# Designing a minibinder for a phage major tail protein

How does a small helical protein grip a surface made largely of loops and crowded with carboxylates? Acidic groups shed water reluctantly, and this site offers little nonpolar surface in return. The target is a phi13-family phage major tail protein from Bacillaceae.

Target sequence: MSEGKPIVGLRDIHYAILTSDGVDGTEYETPKRIVGGINVSITPTVNDSTLYADDGPSENDASLGEIGVALNTKGLPKEAQADLLGHKVNSDGVLVKSTNDQAPYVALGFRSLLSGGGYRYVWLYKGRFRPQEQNYQTKGENIEYQTPTINATFVRRESDDQWQAVVDQNDPDIAPGVIENWFNEVYEEASEV

Starting binder: SNRMTEAQLRAAIRRKVAAVRHYRKKGYEAMLARALARLERLRRRYGEEYERLLREVLREMNQ

A model of the two together, with the target as the first chain:
Amino acid sequence: MSEGKPIVGLRDIHYAILTSDGVDGTEYETPKRIVGGINVSITPTVNDSTLYADDGPSENDASLGEIGVALNTKGLPKEAQADLLGHKVNSDGVLVKSTNDQAPYVALGFRSLLSGGGYRYVWLYKGRFRPQEQNYQTKGENIEYQTPTINATFVRRESDDQWQAVVDQNDPDIAPGVIENWFNEVYEEASEV
Amino acid sequence: SNRMTEAQLRAAIRRKVAAVRHYRKKGYEAMLARALARLERLRRRYGEEYERLLREVLREMNQ
Repeated sequence: MSEGKPIVGLRDIHYAILTSDGVDGTEYETPKRIVGGINVSITPTVNDSTLYADDGPSENDASLGEIGVALNTKGLPKEAQADLLGHKVNSDGVLVKSTNDQAPYVALGFRSLLSGGGYRYVWLYKGRFRPQEQNYQTKGENIEYQTPTINATFVRRESDDQWQAVVDQNDPDIAPGVIENWFNEVYEEASEV
Repeated sequence: SNRMTEAQLRAAIRRKVAAVRHYRKKGYEAMLARALARLERLRRRYGEEYERLLREVLREMNQ
């Protein structure tokens, strides 16, 4: 009996530290893979402000607000914890967490299998993760799998207001190399002057 | 501030030079053009600091 076996999760979850984001563009470190990712939930919010000025209804100003992200994992490796939460792994190999540690902004990338076959490739461009709840259990009679969730808030980039890039593997007219290199560097469209 | 440190800029230059070499070898013309444009943006922003670091990076990568 193989019940509970077919779990379809995301693959190739990567993060890349955002080192610069301003009017002159963005810079990211090389993406690093997170082994053991299970699922990513993305919850955009829309800032909807309807202004009723003295001269009657004005245009509705719906804009993208913060994007909630929940990453579910089988366990976040210590190097990923250090990178995502701003902690460090010292020369003794110990992950040390200090109250003054500040999570950097990162991009989060992954691919997801589509029902019709092929993969959707995604980058979320700018977000920060928060410390996660920690549970430690003795191994007892009832072993429960623990798949901790780490939460982040994503926002648009200052440089170009972009928040997400998406390409489906089976889309027509994808430029050569885009899919092959999706996780070798954060995808960024060409700058226009 | 969004200005990179010298170490960050050196690493960024190294990554982009490696990308340029890879895309040129593979014939990925659109990606090559993007990588070159990103290098040019760094040159415009960092000026002589960029030029010095680029020479050091190229020397290191060529042995």

All structures and binding effects here are computed estimates that await experimental confirmation. Each variant applies swaps to the incumbent, the best binder so far, and these carry forward only if it takes over.

## Arginine 15 to lysine, leucine 42 to phenylalanine

Once these swaps are made, the predicted interaction is undermined. In the incumbent's first helix, Arg15 hydrogen-bonds to the backbone of target Tyr28 and lies against target Glu29 and Thr30. Leu42, in the second helix, grazes target Glu27. Lysine may lack the necessary reach, but the variant cannot be placed reliably.

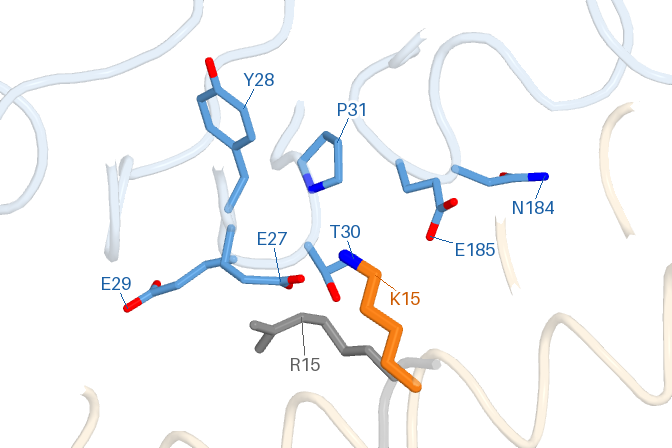
Arginine 15 to lysine near target Tyr28, Glu29 and Thr30, with the old side chain gray, the new orange and target residues blue. Dashes in these pictures mark polar contacts in a single prediction; only those that persist from model to model count as bonds in the text.

## Methionine 31 to glutamate, arginine 34 to alanine

This pair in the second helix strongly disfavors predicted binding. Met31 ordinarily covers target Gly177 and Val178, while Arg34 rests on target Tyr187, Glu189 and Ala190. Stripping that packing while making the binder more negative probably suits an acidic site poorly.

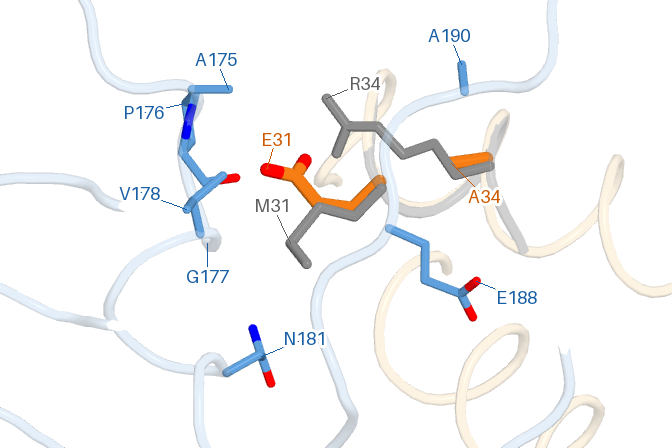
Methionine 31 to glutamate and arginine 34 to alanine, overlaid on the incumbent's pose near target Gly177, Val178 and Ala190.

## Arginine 15 to glutamate, lysine 16 to arginine, arginine 34 to alanine

If these swaps were made, binding would probably be compromised. Arginine could preserve the salt bridge from Lys16 to target Glu27, but Glu15 brings an acid toward target Glu29, and Arg34 is again truncated. Repulsion and lost packing are both plausible.

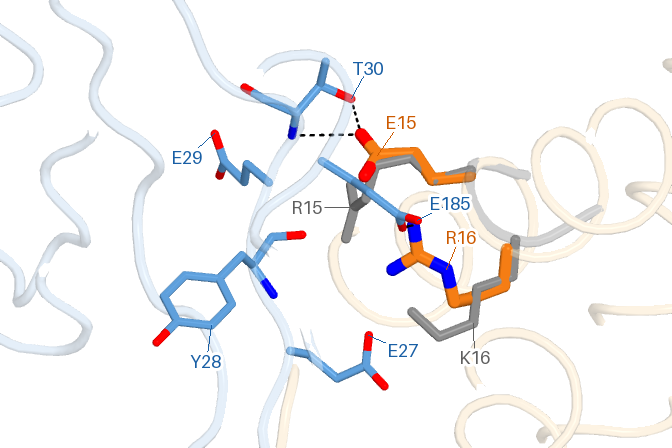
Arginine 15 to glutamate and lysine 16 to arginine near target Glu27 and Glu29.

## Methionine 4 to tyrosine, glutamine 8 to glutamate

Once both are introduced, the modelled interaction weakens. Met4, in the opening loop, leans on target Glu27, and Gln8 in the first helix skims target Thr19. A rigid ring may fit badly, or the added acid may be unwelcome.

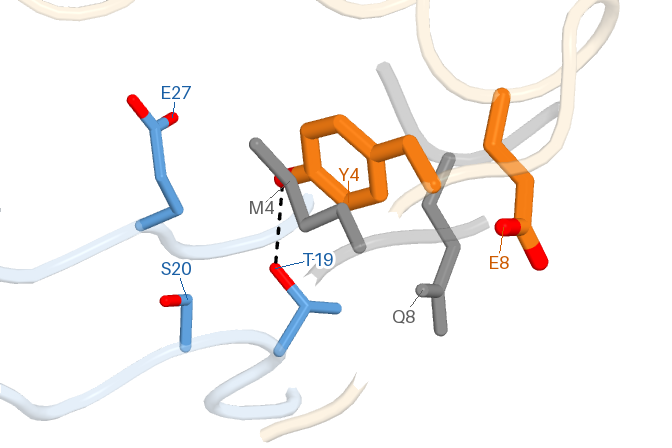
Methionine 4 to tyrosine and glutamine 8 to glutamate near target Thr19, Ser20 and Glu27.

## Tyrosine 23 to tryptophan, tyrosine 28 to glutamine, arginine 38 to valine

These interface swaps heavily disfavor computed binding. The incumbent holds target Glu185 through a Tyr23 hydrogen bond and an Arg38 salt bridge. Between the helices, binder Tyr28 lies over target Pro176 and Gly177 and hydrogen-bonds to target Glu180. All three side chains change together, so blame cannot be apportioned.

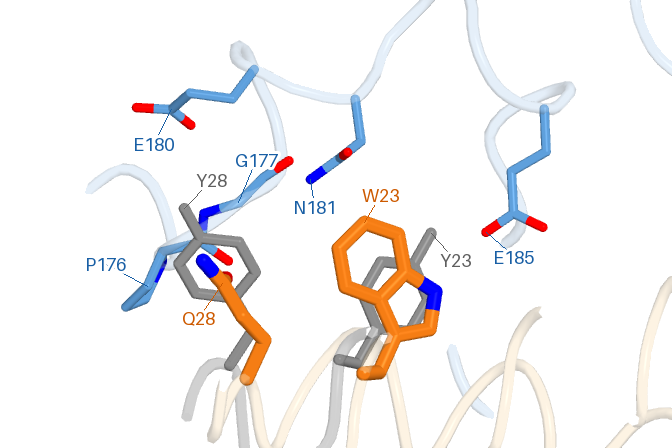
Tyrosine 28 to glutamine and tyrosine 23 to tryptophan near target Pro176, Glu180 and Glu185.

## Alanine 12 to aspartate, lysine 26 to isoleucine, tyrosine 28 to phenylalanine

With these swaps, binding would probably be severely compromised. Phenylalanine lacks the hydroxyl for target Glu180, and isoleucine removes a positive charge near that acid. Asp12 also puts a carboxylate beside target Glu27. Keeping the ring is not enough in this company.

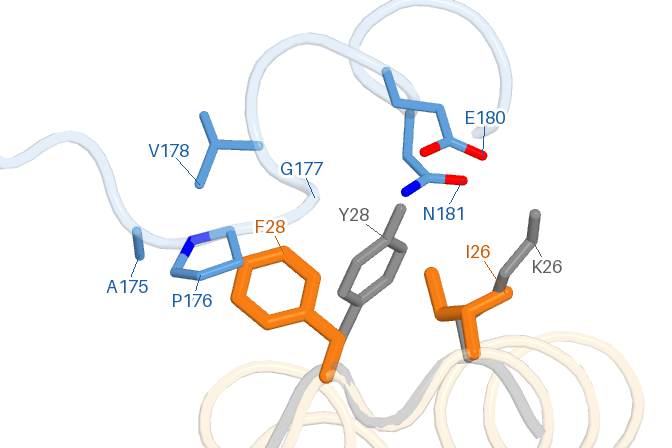
Tyrosine 28 to phenylalanine and lysine 26 to isoleucine, overlaid on the incumbent's pose near target Pro176 and Glu180.

## Histidine 22 to phenylalanine, leucine 42 to alanine, arginine 45 to glutamate

Once these are in place, the predicted interaction suffers. Phenylalanine cannot reproduce the hydrogen bond from His22 to target Asn181, and alanine shortens a marginal contact. Reversing the charge of Arg45 probably turns its salt bridge with target Asp24 into repulsion.

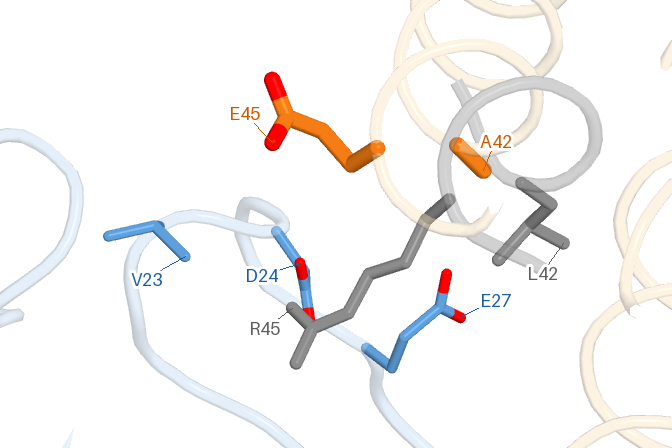
Arginine 45 to glutamate and leucine 42 to alanine near target Asp24 and Glu27.

## Lysine 16 to valine, arginine 38 to methionine

This pair on the binding face sharply disfavors modelled binding. Each helix loses a salt bridge, the first to target Glu27 and the second to target Glu185. Nonpolar replacements presumably offer those carboxylates nothing for the water they displace.

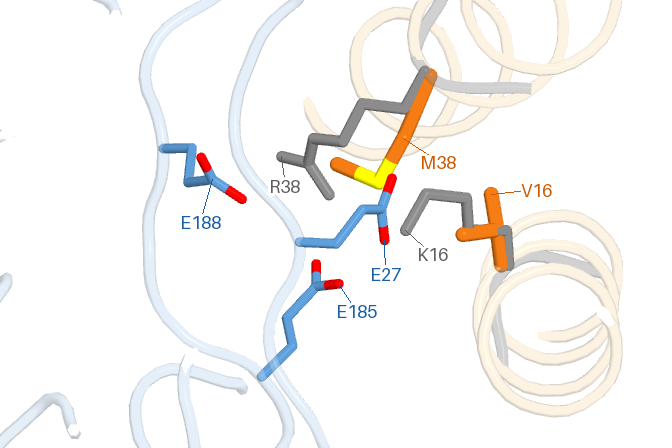
Arginine 38 to methionine and lysine 16 to valine, overlaid on the incumbent's pose near target Glu27 and Glu185.

## Alanine 12 to leucine, arginine 38 to tyrosine

If both swaps were made, binding would be expected to fall steeply. Leucine may crowd target Glu27, and tyrosine cannot form a salt bridge with target Glu185. Each variant with a neutral residue 38 fares badly, suggesting that its charge matters, although other swaps always accompany it.

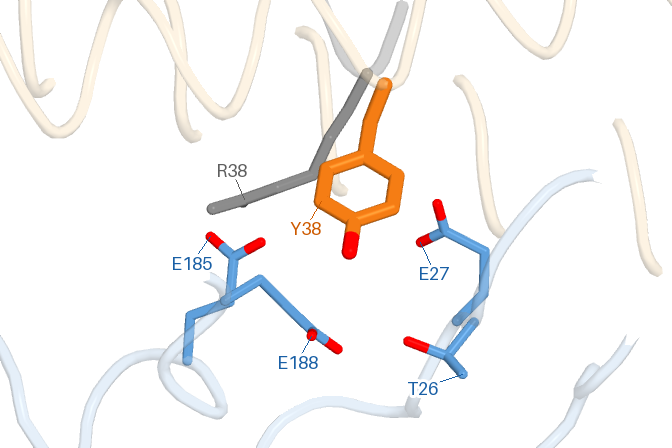
Arginine 38 to tyrosine near target Thr26, Glu185 and Glu188.

## Methionine 4 to leucine, alanine 35 to serine

Once these swaps are made, the predicted interaction is strengthened. Leu4 keeps methionine's contact with target Glu27 and adds target Thr19 and Ser20, while binder Asn2 gains a hydrogen bond to the backbone of target Asp21. Position 35 makes no lasting contact before or after, so the branched leucine is the likelier contributor. Both swaps carry forward.

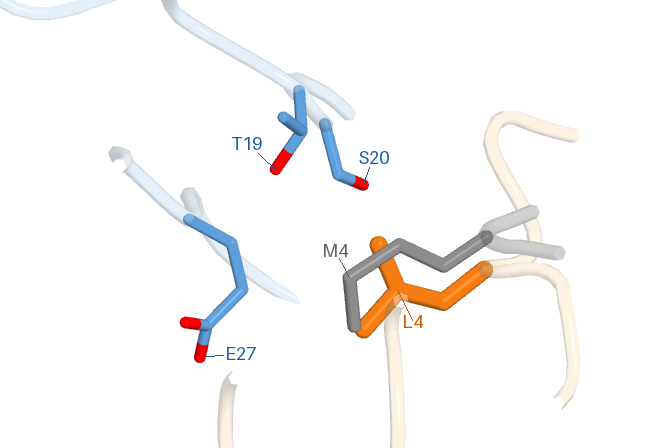
Methionine 4 to leucine near target Thr19, Ser20 and Glu27.

## Asparagine 2 to leucine, tyrosine 28 to proline

These swaps in the binder's loops greatly disfavor computed binding. Leucine's side chain cannot hydrogen-bond to target Asp21. Proline removes the aromatic ring and hydroxyl that meet target Pro176 and Glu180, and may distort the turn.

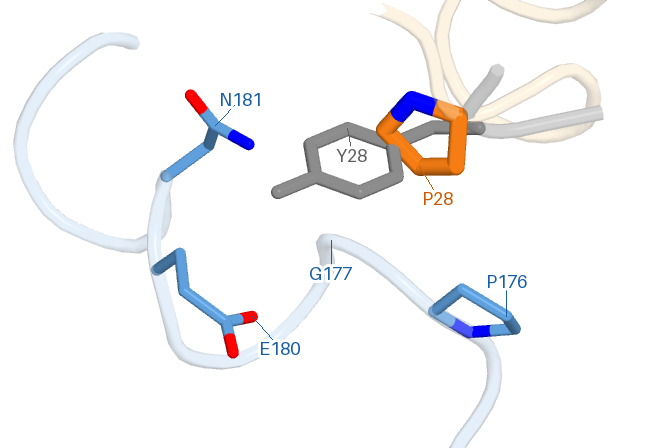
Tyrosine 28 to proline near target Pro176, Gly177 and Glu180.

## Alanine 12 to asparagine, leucine 42 to tyrosine

If these were introduced, binding would probably be badly impaired. Ala12 now sits against target Glu27, which Leu42 just brushes. Two larger side chains may overcrowd it, though no dependable pose confirms this.

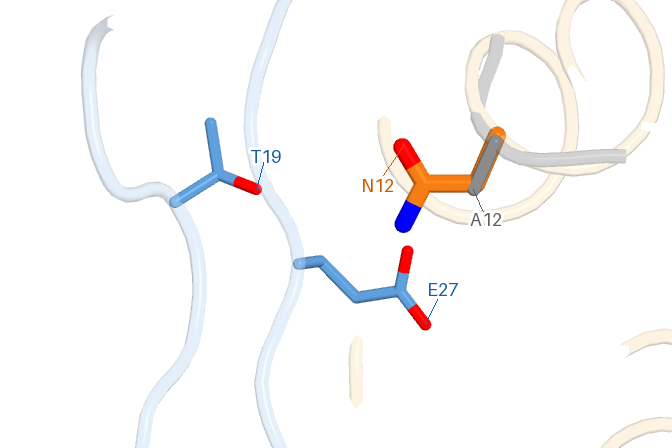
Alanine 12 to asparagine near target Thr19 and Glu27.

## Glutamine 8 to threonine, leucine 42 to tryptophan

Once both are made, the modelled interaction is much weaker. Thr8 settles against target Thr19 and Trp42 hydrogen-bonds to target Glu27, both formerly glancing contacts. Meanwhile, binder Lys16 shifts its salt bridge from target Glu27 to Glu185. The contacts do not readily explain so large a loss.

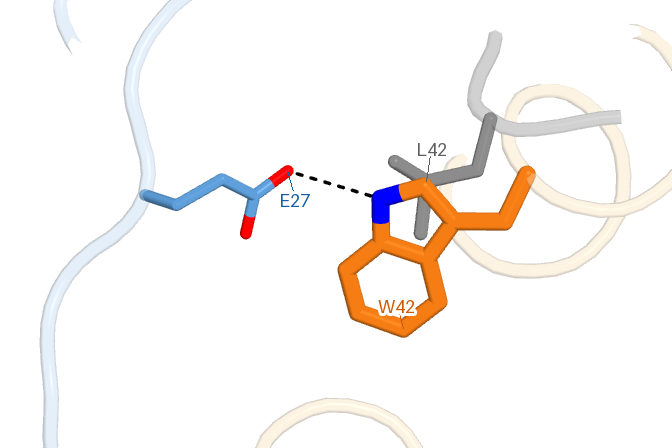
Leucine 42 to tryptophan beside target Glu27.

## Lysine 16 to histidine, arginine 45 to valine

This pair within the binding region favors predicted binding. His16 trades a salt bridge for packing and a hydrogen bond with target Glu27. Val45 also gives up a salt bridge but still touches target Asp24, and binder Arg41 gains a hydrogen bond to the backbone of target Thr26. Fit may matter more than positive charge here. This variant becomes the incumbent.

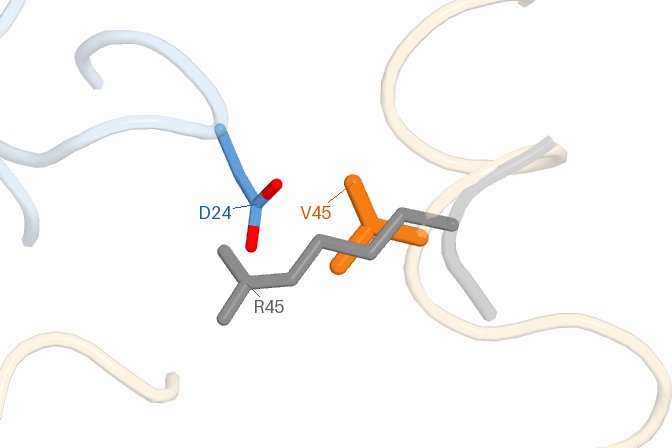
Arginine 45 to valine beside target Asp24.

## Alanine 19 to arginine, histidine 22 to arginine, arginine 38 to lysine

If these swaps were made, binding would probably improve. Arg19 forms a salt bridge with target Glu185, which alanine scarcely reaches. Arg22 retains the hydrogen bond to target Asn181 and adds a bridge to target Glu180. Lys38 leaves target Glu185 for Glu188 and hydrogen-bonds to target Thr26. Pairing more acids plausibly explains the gain, and all three swaps are kept.

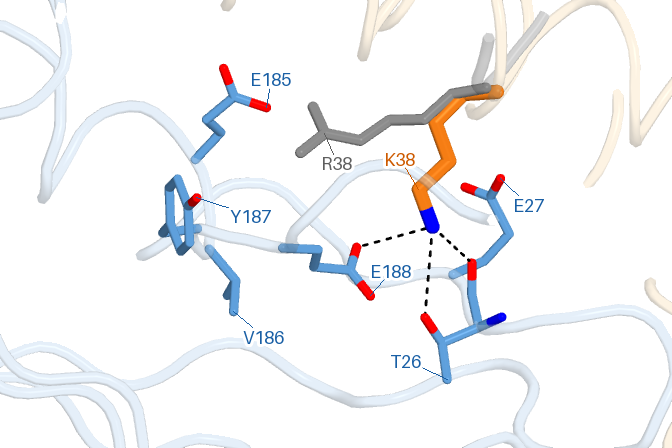
Arginine 38 to lysine near target Thr26, Glu185 and Glu188.

## What this target wants

The best design overall is predicted to bind far better than the start. It combines Leu4, His16, Arg19, Arg22, Ser35, Lys38 and Val45.

Final binder: SNRLTEAQLRAAIRRHVARVRRYRKKGYEAMLARSLAKLERLRRVYGEEYERLLREVLREMNQ

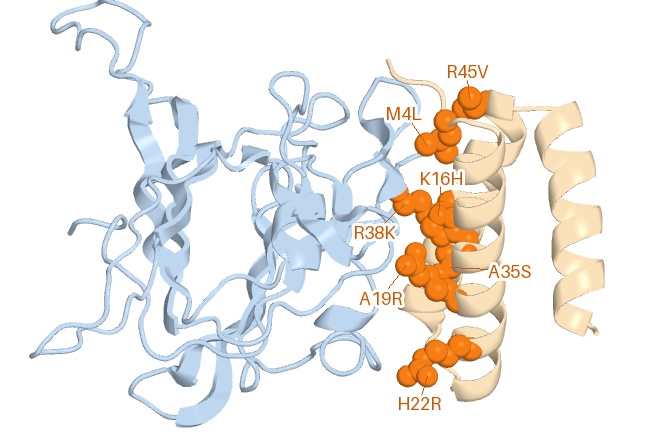
The final complex, with the target pale blue, the binder pale orange and side chains that differ from the start as orange spheres.

Because swaps always come in groups, individual preferences remain inferences. The predictions favor positive side chains at binder positions 15, 19, 22 and 38, facing target Glu27, Glu185, Glu180 and Glu188 respectively. They also favor hydrogen-bonding rings at binder His16, Tyr23 and Tyr28, with packing from Leu4, Met31, Arg34 and Val45.

They argue against adding acids to the binding face, neutralizing position 38, enlarging Ala12, or replacing binder Tyr28 or Leu42.